# A Nanobody on the Helices of PrtN: A Worked Example

## The target and its site

The target is the pyocin activator protein PrtN from an unclassified *Bradyrhizobium*; the chain used may be only one domain of it. Proteins of this family switch on genes for pyocins, toxins with which bacteria kill their relatives.

Target sequence: MLTGDCMTMLDLRQHYSSGGKPASRSFIYALEAQGELPPSVLLGGKRVWSRHAVLERDAARFRKAEERAVSSGKAA

The binder is a nanobody, a single antibody domain that reaches its target mainly through three loops, CDR1, CDR2 and CDR3. Its residues are numbered sequentially along the chain.

Starting binder sequence: QVQLVESGGGLVQAGGSLRLSCAASGRTDSILIMGWFRQAPGKEREFVAAIHRKTGVRYYADSVKGRFTISRDNAKNTVYLQMNSLKPEDTAVYYCAALLPYEDSDSGKLIFYWGQGTQVTVSS

A model of the two together, with the target as the first chain:
């Protein structure tokens, strides 16, 4: 079933939820400012992001593992 | 915060198979992506495989494509790495990792949590 090909701001906030709460708009804007989101487009006057592109950015971040992670446990 | 516990490492002959497990606990609903890295003695840690928690989309390093399969069991908050056709070059400590949004809701920071690692040794 082809659903959710695009993500709204609310979808992004939910995607990056922490502690059971959606991320703030400020969190999303900070991600965007850091280049960690794909470009948005307007669809019927509403800002949306490609779901596929968002997931690819998550994966790219994961592969780079050596970015400034906050070590909170038993890091090797 | 998230705790990750790996299991399933061991000694195996070349051509053999092992299955690694990584069980997550804590803020598991916040996990975006989980996966595996490995580090051989004297070498840099390298990416092996990853899976997006909600969508199940999978990613592999070129060196393991066709031989390793990552999978998940969402009910157990566990990811698995099925390693087939093992080679001596696969010998390493395998680390589970998870990527999550940082607890500060305004920061735009994503953080990693790491397991303590499990040894995989492939002998000829």
């Amino acid at each position: 079933m082809l659903t959710g090909d695009c993500m709204t701001m609310l979808d992004l906030r939910q995607h990056y939820s922490s502690g059971g709460k959606p991320a703030s708009r400020s969190f999303i804007y900070a991600l965007e400012a850091q280049g960690e989101l794909p470009p948005s487009v307007l669809l019927g006057g509403k800002r949306v992001w490609s779901r596929h592109a968002v997931l690819e950015r998550d994966a790219a971040r994961f592969r780079k593992a050596e970015e400034r992670a906050v070590s909170s446990g038993k890091a090797a | 915060q998230v705790q990750l516990v790996e299991s399933g490492g061991g000694l195996v002959q070349a051509g053999g198979s092992l299955r690694l497990s990584c069980a997550a606990s804590g803020r598991t609903d916040s996990i975006l992506i989980m996966g595996w890295f490995r580090q051989a003695p004297g070498k840099e840690r390298e990416f092996v495989a990853a899976i997006h928690r909600k969508t199940g989309v999978r990613y592999y390093a070129d060196s393991v494509k066709g031989r390793f399969t990552i999978s998940r069991d969402n009910a157990k908050n566990t990811v698995y790495l099925q390693m087939n056709s093992l080679k001596p070059e696969d010998t390493a400590v395998y680390y589970c990792a998870a990527l999550l949004p940082y607890e500060d809701s305004d920061s735009g920071k994503l953080i990693f949590y790491w397991g303590q690692g499990t040894q995989v040794t492939v002998s000829s």

Every structure and every effect on binding described here was computed, and none was measured.

The site is mostly helical. The target's Y16, F27, L55, A59 and F62 offer greasy surface, with the charged D58 and R61 set among them. Around this lie loops: S17 to G20, A23 and S24 on one side, A65 to S71 on the other. In the starting model, CDR1 and CDR2 covered the helices, while CDR3 reached toward Y16, F27 and the outer loops.

Each variant below was built on the running best, the strongest predicted design up to that point, and was compared with it.

## CDR1 and CDR2 over the helices

The first variant carried G35L, at the end of CDR1. The way the predictions saw it, G35L was a heavy loss for binding. G35 had made only slight contact with the target's F62. With leucine there, the model no longer settled on a dependable placement for the binder, so no new contacts can be read. The likely reason is size: a bulky side chain had to fit where there had been none. The starting design remained the running best.

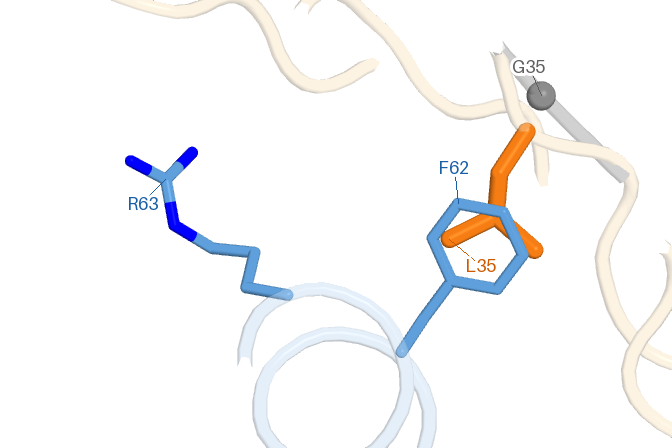
Close-up of G35L laid onto the earlier design's pose, with the old side chain in gray, the new one in orange and the target's F62 and R63 in blue. Dashes in these pictures mark polar contacts in a single prediction; the text follows the consensus of the predictions, so the two can differ.

The next variant carried H52F, in CDR2. In summary, H52F was a predicted improvement, and a clear one. H52 had lain against the target's L55 and D58, with hydrogen bonds to D58 and to the backbone of L55. F52 gave up both hydrogen bonds but kept the two neighbors and added A59. Two contacts elsewhere went missing, T55 with the target's L55 and L99 with its R61. A larger, greasier ring probably suited the L55 and A59 surface better than the polar histidine did. H52F was carried forward into the running best.

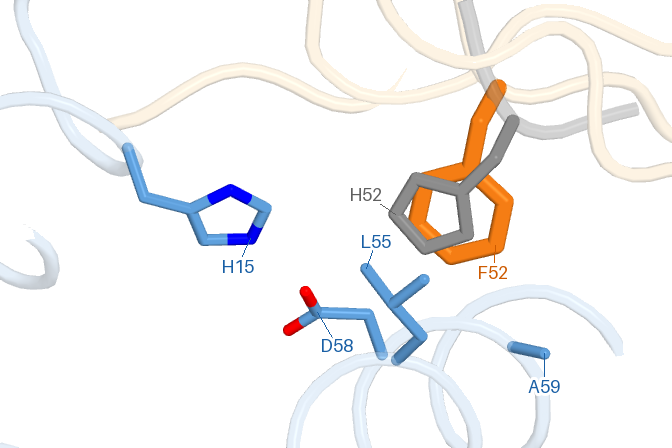
Close-up of H52F, with the target's H15, L55, D58 and A59.

## The tip of CDR3 and the L55–D58 patch

P101T changed a CDR3 residue beside two of the target's aromatic side chains. The P101T variant's predicted affinity for the target was maintained. P101 had rested against Y16 and F27. T101 kept both, touched S18 as well, and gained two hydrogen bonds: one from its side chain to the backbone of Y16, one from its own backbone to S18. Elsewhere, I111 lost its contact with the target's V70. On contacts alone one might have expected a gain; perhaps the polar group was a poor match for so aromatic a spot. The mutation was not kept.

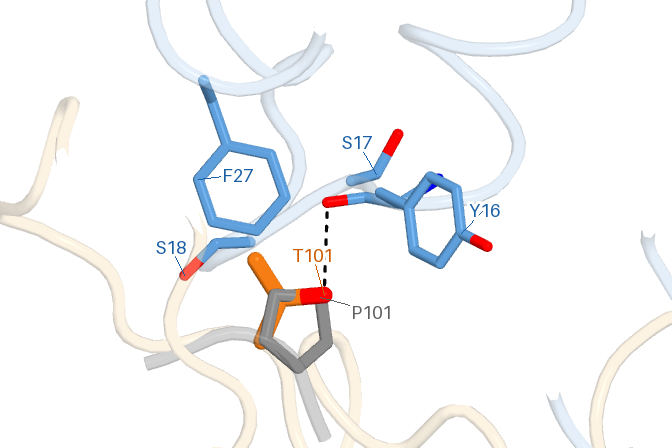
Close-up of P101T, with the target's Y16, S17, S18 and F27.

F52M returned to CDR2 and replaced the newly adopted phenylalanine. Within the binder, the F52M change decreased the predicted affinity for the target, plainly though not drastically. F52 had spanned the target's L55, D58 and A59, whereas M52 met only L55. Methionine is also greasy, so the loss probably reflects the narrower coverage of a slim, flexible chain compared with a broad ring. F52 stayed.

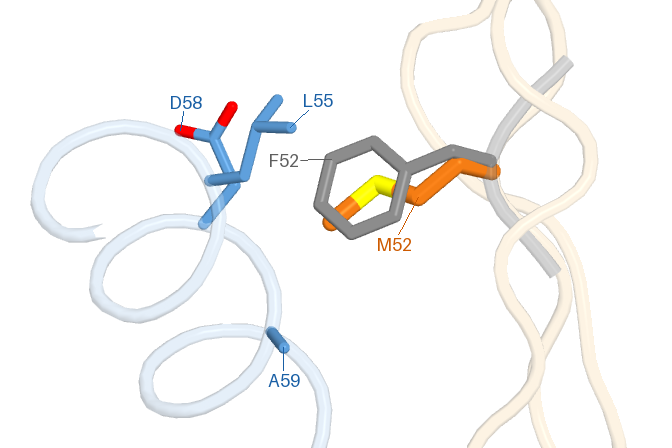
Close-up of F52M, with the target's L55, D58 and A59.

L32Y lay in CDR1, at a residue facing the target's H15 and Y16. L32Y was predicted to render the binder much less potent at binding the target. L32 had nestled against both of those residues. Y32 kept Y16, reached D58 and formed a hydrogen bond with R61, but it let go of H15. Nearby, F52 picked up H15 and V57 picked up L55, while L110 lost Y16 and I111 lost V70. The new contacts do not explain so large a drop; a bulkier, more polar side chain may simply have disturbed the neighboring greasy contacts. L32 stayed.

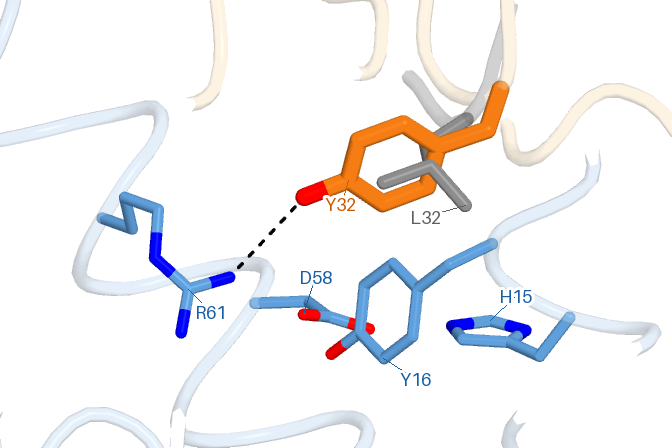
Close-up of L32Y, with the target's H15, Y16, D58 and R61.

## From S24 back to the helices

D106G stripped the side chain from a CDR3 residue near the target's S24. For the D106G variant, the predicted strength of binding persisted. D106 had made a hydrogen bond with S24 and lain against S26. G106 kept only faint contact with those two residues, F27 and A30. Losing a visible hydrogen bond at no predicted cost suggests that this one contributed little. The running best kept D106.

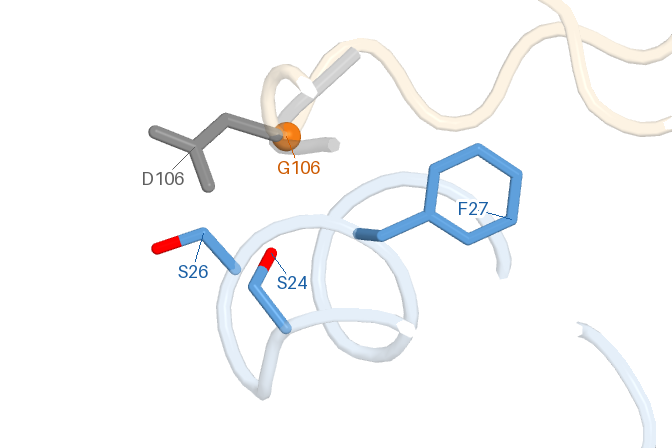
Close-up of D106G, with the target's S24, S26 and F27.

F52R put a positive charge at the CDR2 position that faces D58. As the models had it, F52R was a severe loss for binding. R52 did form a salt bridge with the target's D58 and still touched L55, but the contact with A59 was gone. Opposite charges had met, yet the pairing evidently did not repay what the greasy ring had supplied. F52 remained in place.

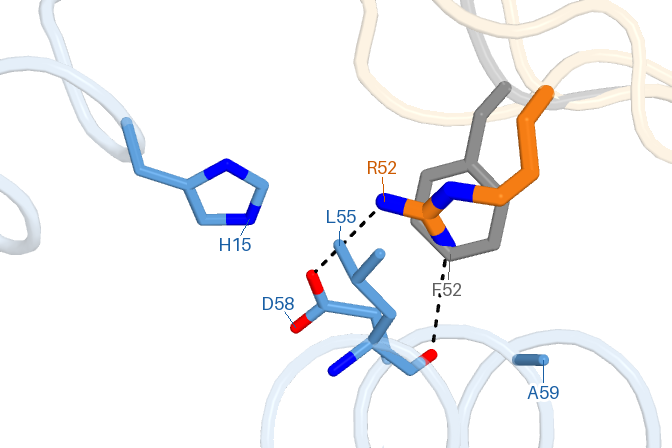
Close-up of F52R, with the target's H15, L55, D58 and A59.

I33T was a mutation in the middle of CDR1. In summary, I33T was a predicted setback, and a large one. I33 had sat against the target's D58 and F62. With threonine, no trustworthy placement of the binder emerged, so the new contacts are unknown. Threonine is smaller and more polar than isoleucine, and probably suited the greasy surface of F62 less well. The running best was unchanged.

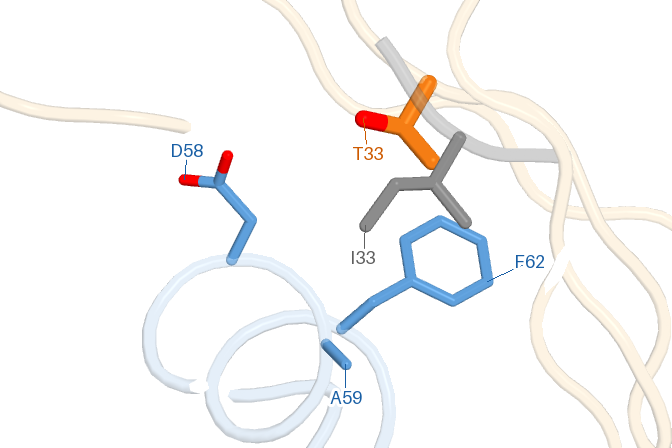
Close-up of I33T, with the target's D58, A59 and F62.

F52V kept a greasy side chain at position 52 but made it small. The F52V variant's predicted affinity for the target fell sharply. V52 held no lasting contact with the target at all, where F52 had met L55, D58 and A59. Elsewhere in the binder, I33 gained the target's A59, L99 its R61 and L110 its L31, without rescuing the design. Valine was probably too short to reach the surface, so being greasy was not enough here. F52 was retained.

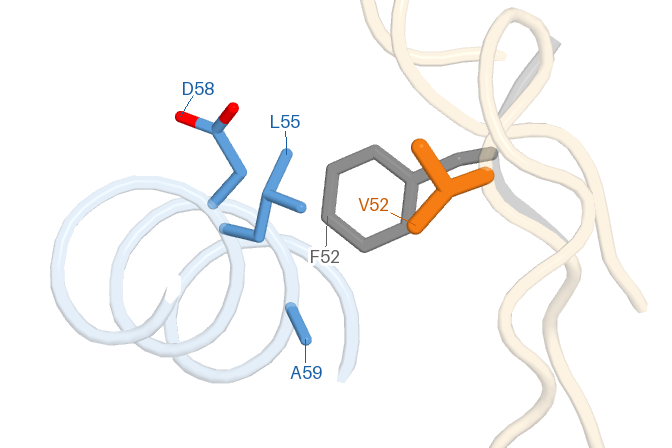
Close-up of F52V, with the target's L55, D58 and A59.

## The loop edge and the F62 surface

D29G lay near the start of CDR1. Within the binder, the D29G change did not noticeably alter the predicted affinity for the target. D29 had only brushed the target's G20, and G29 made no steady contact. The hydrogen bond from the backbone of G108 to the target's Q34 also disappeared. With so little contact to lose at position 29, a flat result is unsurprising. D29 was kept.

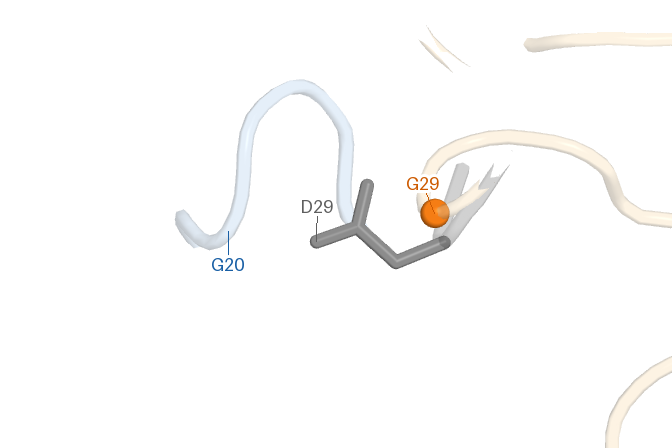
Close-up of D29G, with the target's G20.

A98T added a small polar group near the base of CDR3. A98T was predicted to render the binder neither more nor less potent at binding the target. Both A98 and T98 made only glancing contact with the target's F62. Elsewhere the side chain of R45 gained a hydrogen bond to the backbone of A65, and I111 lost V70. The position seems to touch the target too lightly for this modest change to matter. A98 was kept.

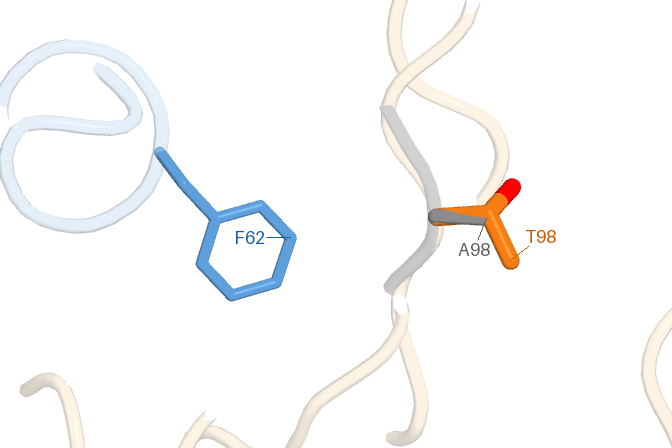
Close-up of A98T, with the target's F62.

## Charge and grease around R61, D58 and Y16

L110D placed a negative charge in CDR3, next to the target's R61. For the L110D variant, the predicted strength of binding shrank greatly. L110 had rested on Y16 and R61. D110 formed a salt bridge with R61 but lost Y16. D106 also lost its contacts with S24 and S26, and S107 its backbone hydrogen bond to Q34, though V57 gained L55. As with F52R, a well-matched charge pair did not make up for lost greasy contact. L110 stayed.

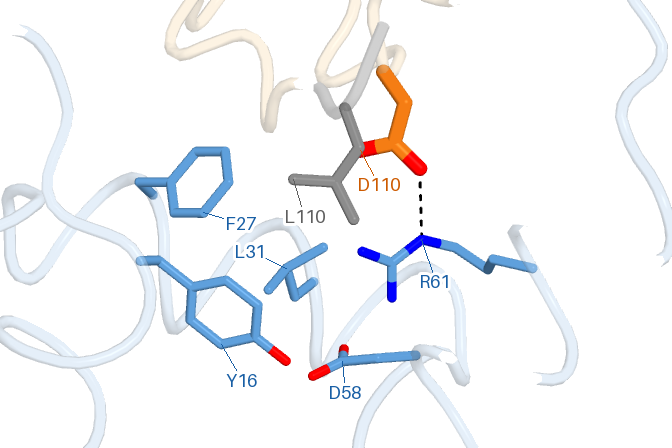
Close-up of L110D, with the target's Y16, F27, L31, D58 and R61.

I33N put a second polar residue in the middle of CDR1. By the predictions, I33N was a major loss for binding. N33 still touched the target's F62 but no longer D58. The surroundings rearranged: L99 gained R61, P101 gained S18 and I111 gained G73, while L32 lost H15, L110 lost Y16 and I111 lost V70. Since contact with F62 survived, the polarity of asparagine is the likelier fault. I33 was kept.

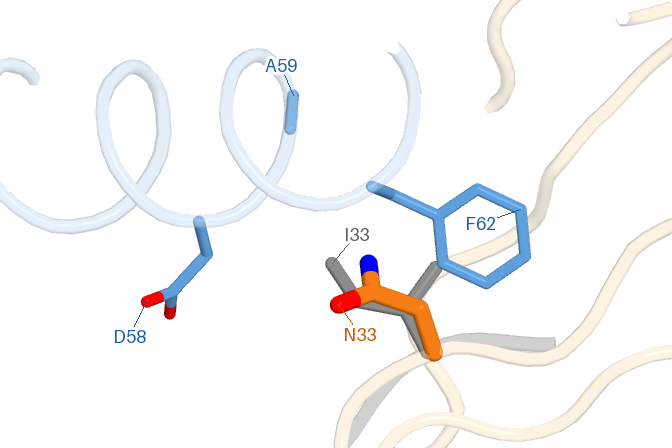
Close-up of I33N, with the target's D58, A59 and F62.

P101E brought a charged side chain to the CDR3 position beside Y16 and F27. In summary, P101E was a predicted setback of the large kind. P101 had lain against both aromatic residues of the target; with glutamate, the model found no reliable placement. A negative charge is costly to bury against aromatic surface, which probably accounts for the result. P101 stayed.

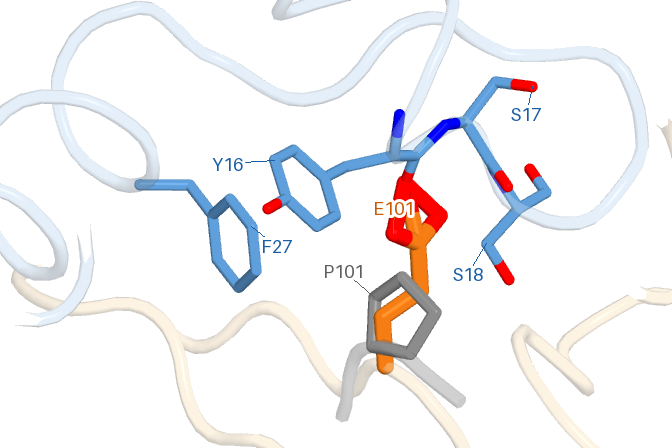
Close-up of P101E, with the target's Y16, S17, S18 and F27.

P101V introduced a greasy, branched side chain at the same position. The P101V variant's predicted affinity for the target increased clearly. V101 kept Y16 and F27, added S18, and made a backbone hydrogen bond to S18. The whole pose shifted: D29 met G19, F52 met H15 and K54 formed a hydrogen bond with S17, while D106 lost S24 and S26 and S107 lost Q34. T101 had made much the same local contacts without any gain, so valine's lack of a polar group may be what helped, though the shift clouds the point. P101V joined H52F in the running best.

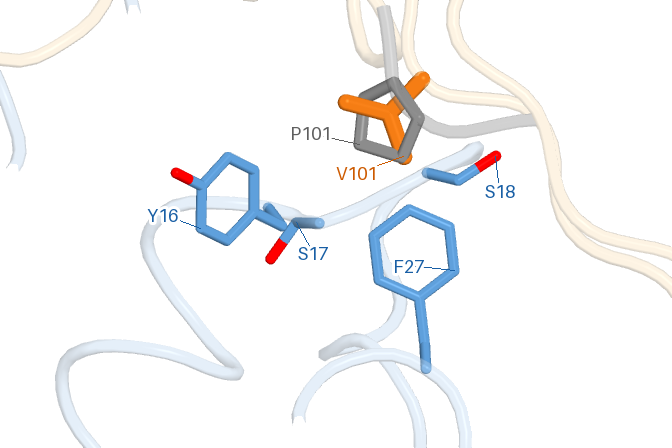
Close-up of P101V, with the target's Y16, S17, S18 and F27.

## The outer loops: V70–S71 and S17–G19

G108V added a side chain to a CDR3 glycine. Within the binder, the G108V change decreased the predicted affinity for the target, by a plain margin. The backbone of G108 had been hydrogen-bonded to the backbones of the target's V70 and S71. V108 instead lay against F27 and L31, the pose shifted, and L110 lost V70. The fresh greasy contacts probably did not repay the lost hydrogen bonds. G108 stayed.

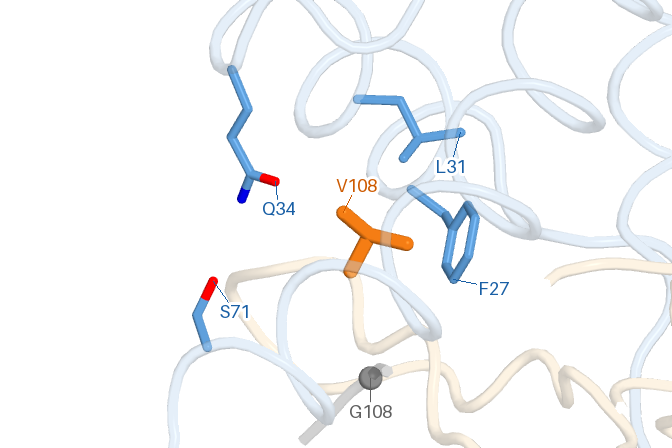
Close-up of G108V, with the target's F27, L31, Q34 and S71.

S30G removed a small polar side chain from CDR1. S30G was predicted to render the binder less potent at binding the target, again plainly. The side chain of S30 had made hydrogen bonds to S18 and to the backbone of G19; G30 merely grazed S17 and S18. The pose shifted too. D29 gained a hydrogen bond to the backbone of G20, and D106 regained S24 and S26, but V101 lost its backbone hydrogen bond to S18 and E103 its hydrogen bonds to S24. The lost polar contacts are a reasonable explanation, at S30 and perhaps beyond it. S30 was kept.

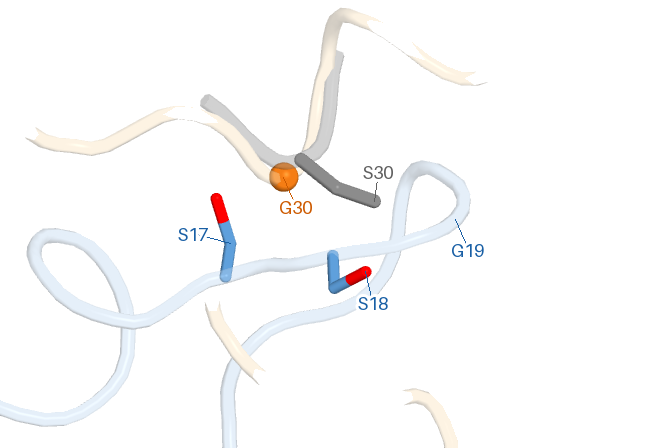
Close-up of S30G, with the target's S17, S18 and G19.

The overall best design was therefore the starting nanobody with H52F and P101V, predicted to bind far better than the start.

Final binder sequence: QVQLVESGGGLVQAGGSLRLSCAASGRTDSILIMGWFRQAPGKEREFVAAIFRKTGVRYYADSVKGRFTISRDNAKNTVYLQMNSLKPEDTAVYYCAALLVYEDSDSGKLIFYWGQGTQVTVSS

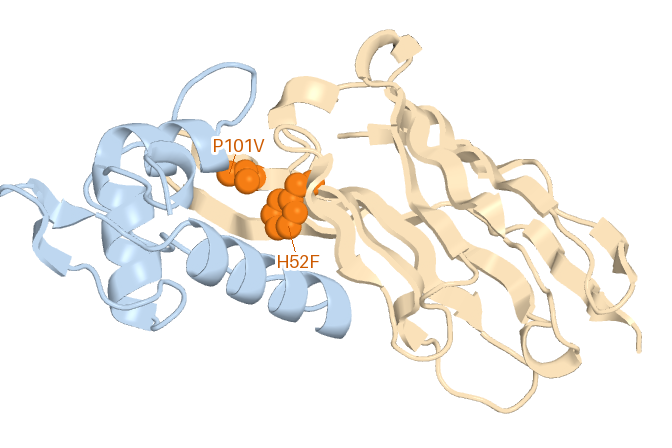
The whole final complex, with the target in pale blue, the binder in pale orange and the side chains that differ from the start, F52 and V101, as orange spheres.

## What this target wants from a binder

The predictions favor a greasy center with modest polar contacts around it. At position 52, facing the target's L55 and D58, they favor a large aromatic side chain: phenylalanine came out ahead of histidine, methionine, arginine and valine. At position 101, beside Y16 and F27, they favor a compact greasy residue. Valine led, proline and threonine were level behind it, and glutamate was far worse.

Positions 32, 33 and 110 carry much of the remaining greasy contact, with H15 and Y16, with D58 and F62, and with R61 and V70 respectively. Leucine, isoleucine and leucine are favored there over the few alternatives tried, all of them more polar. Position 35 is best left as glycine, since leucine there was strongly disfavored.

At the edges, the predictions favor a serine at position 30 for its hydrogen bonds to S18 and G19, and a glycine at 108, whose backbone pairs with V70 and S71. Positions 29, 98 and 106 tolerated their single changes, but those were tested before P101V shifted the pose, so that freedom may not carry over fully.

What to avoid is charge placed for its own sake. Salt bridges to D58 and R61 both formed in the models, and both variants were predicted to be much weaker, probably because each charge took the place of a greasy side chain the site appears to need more.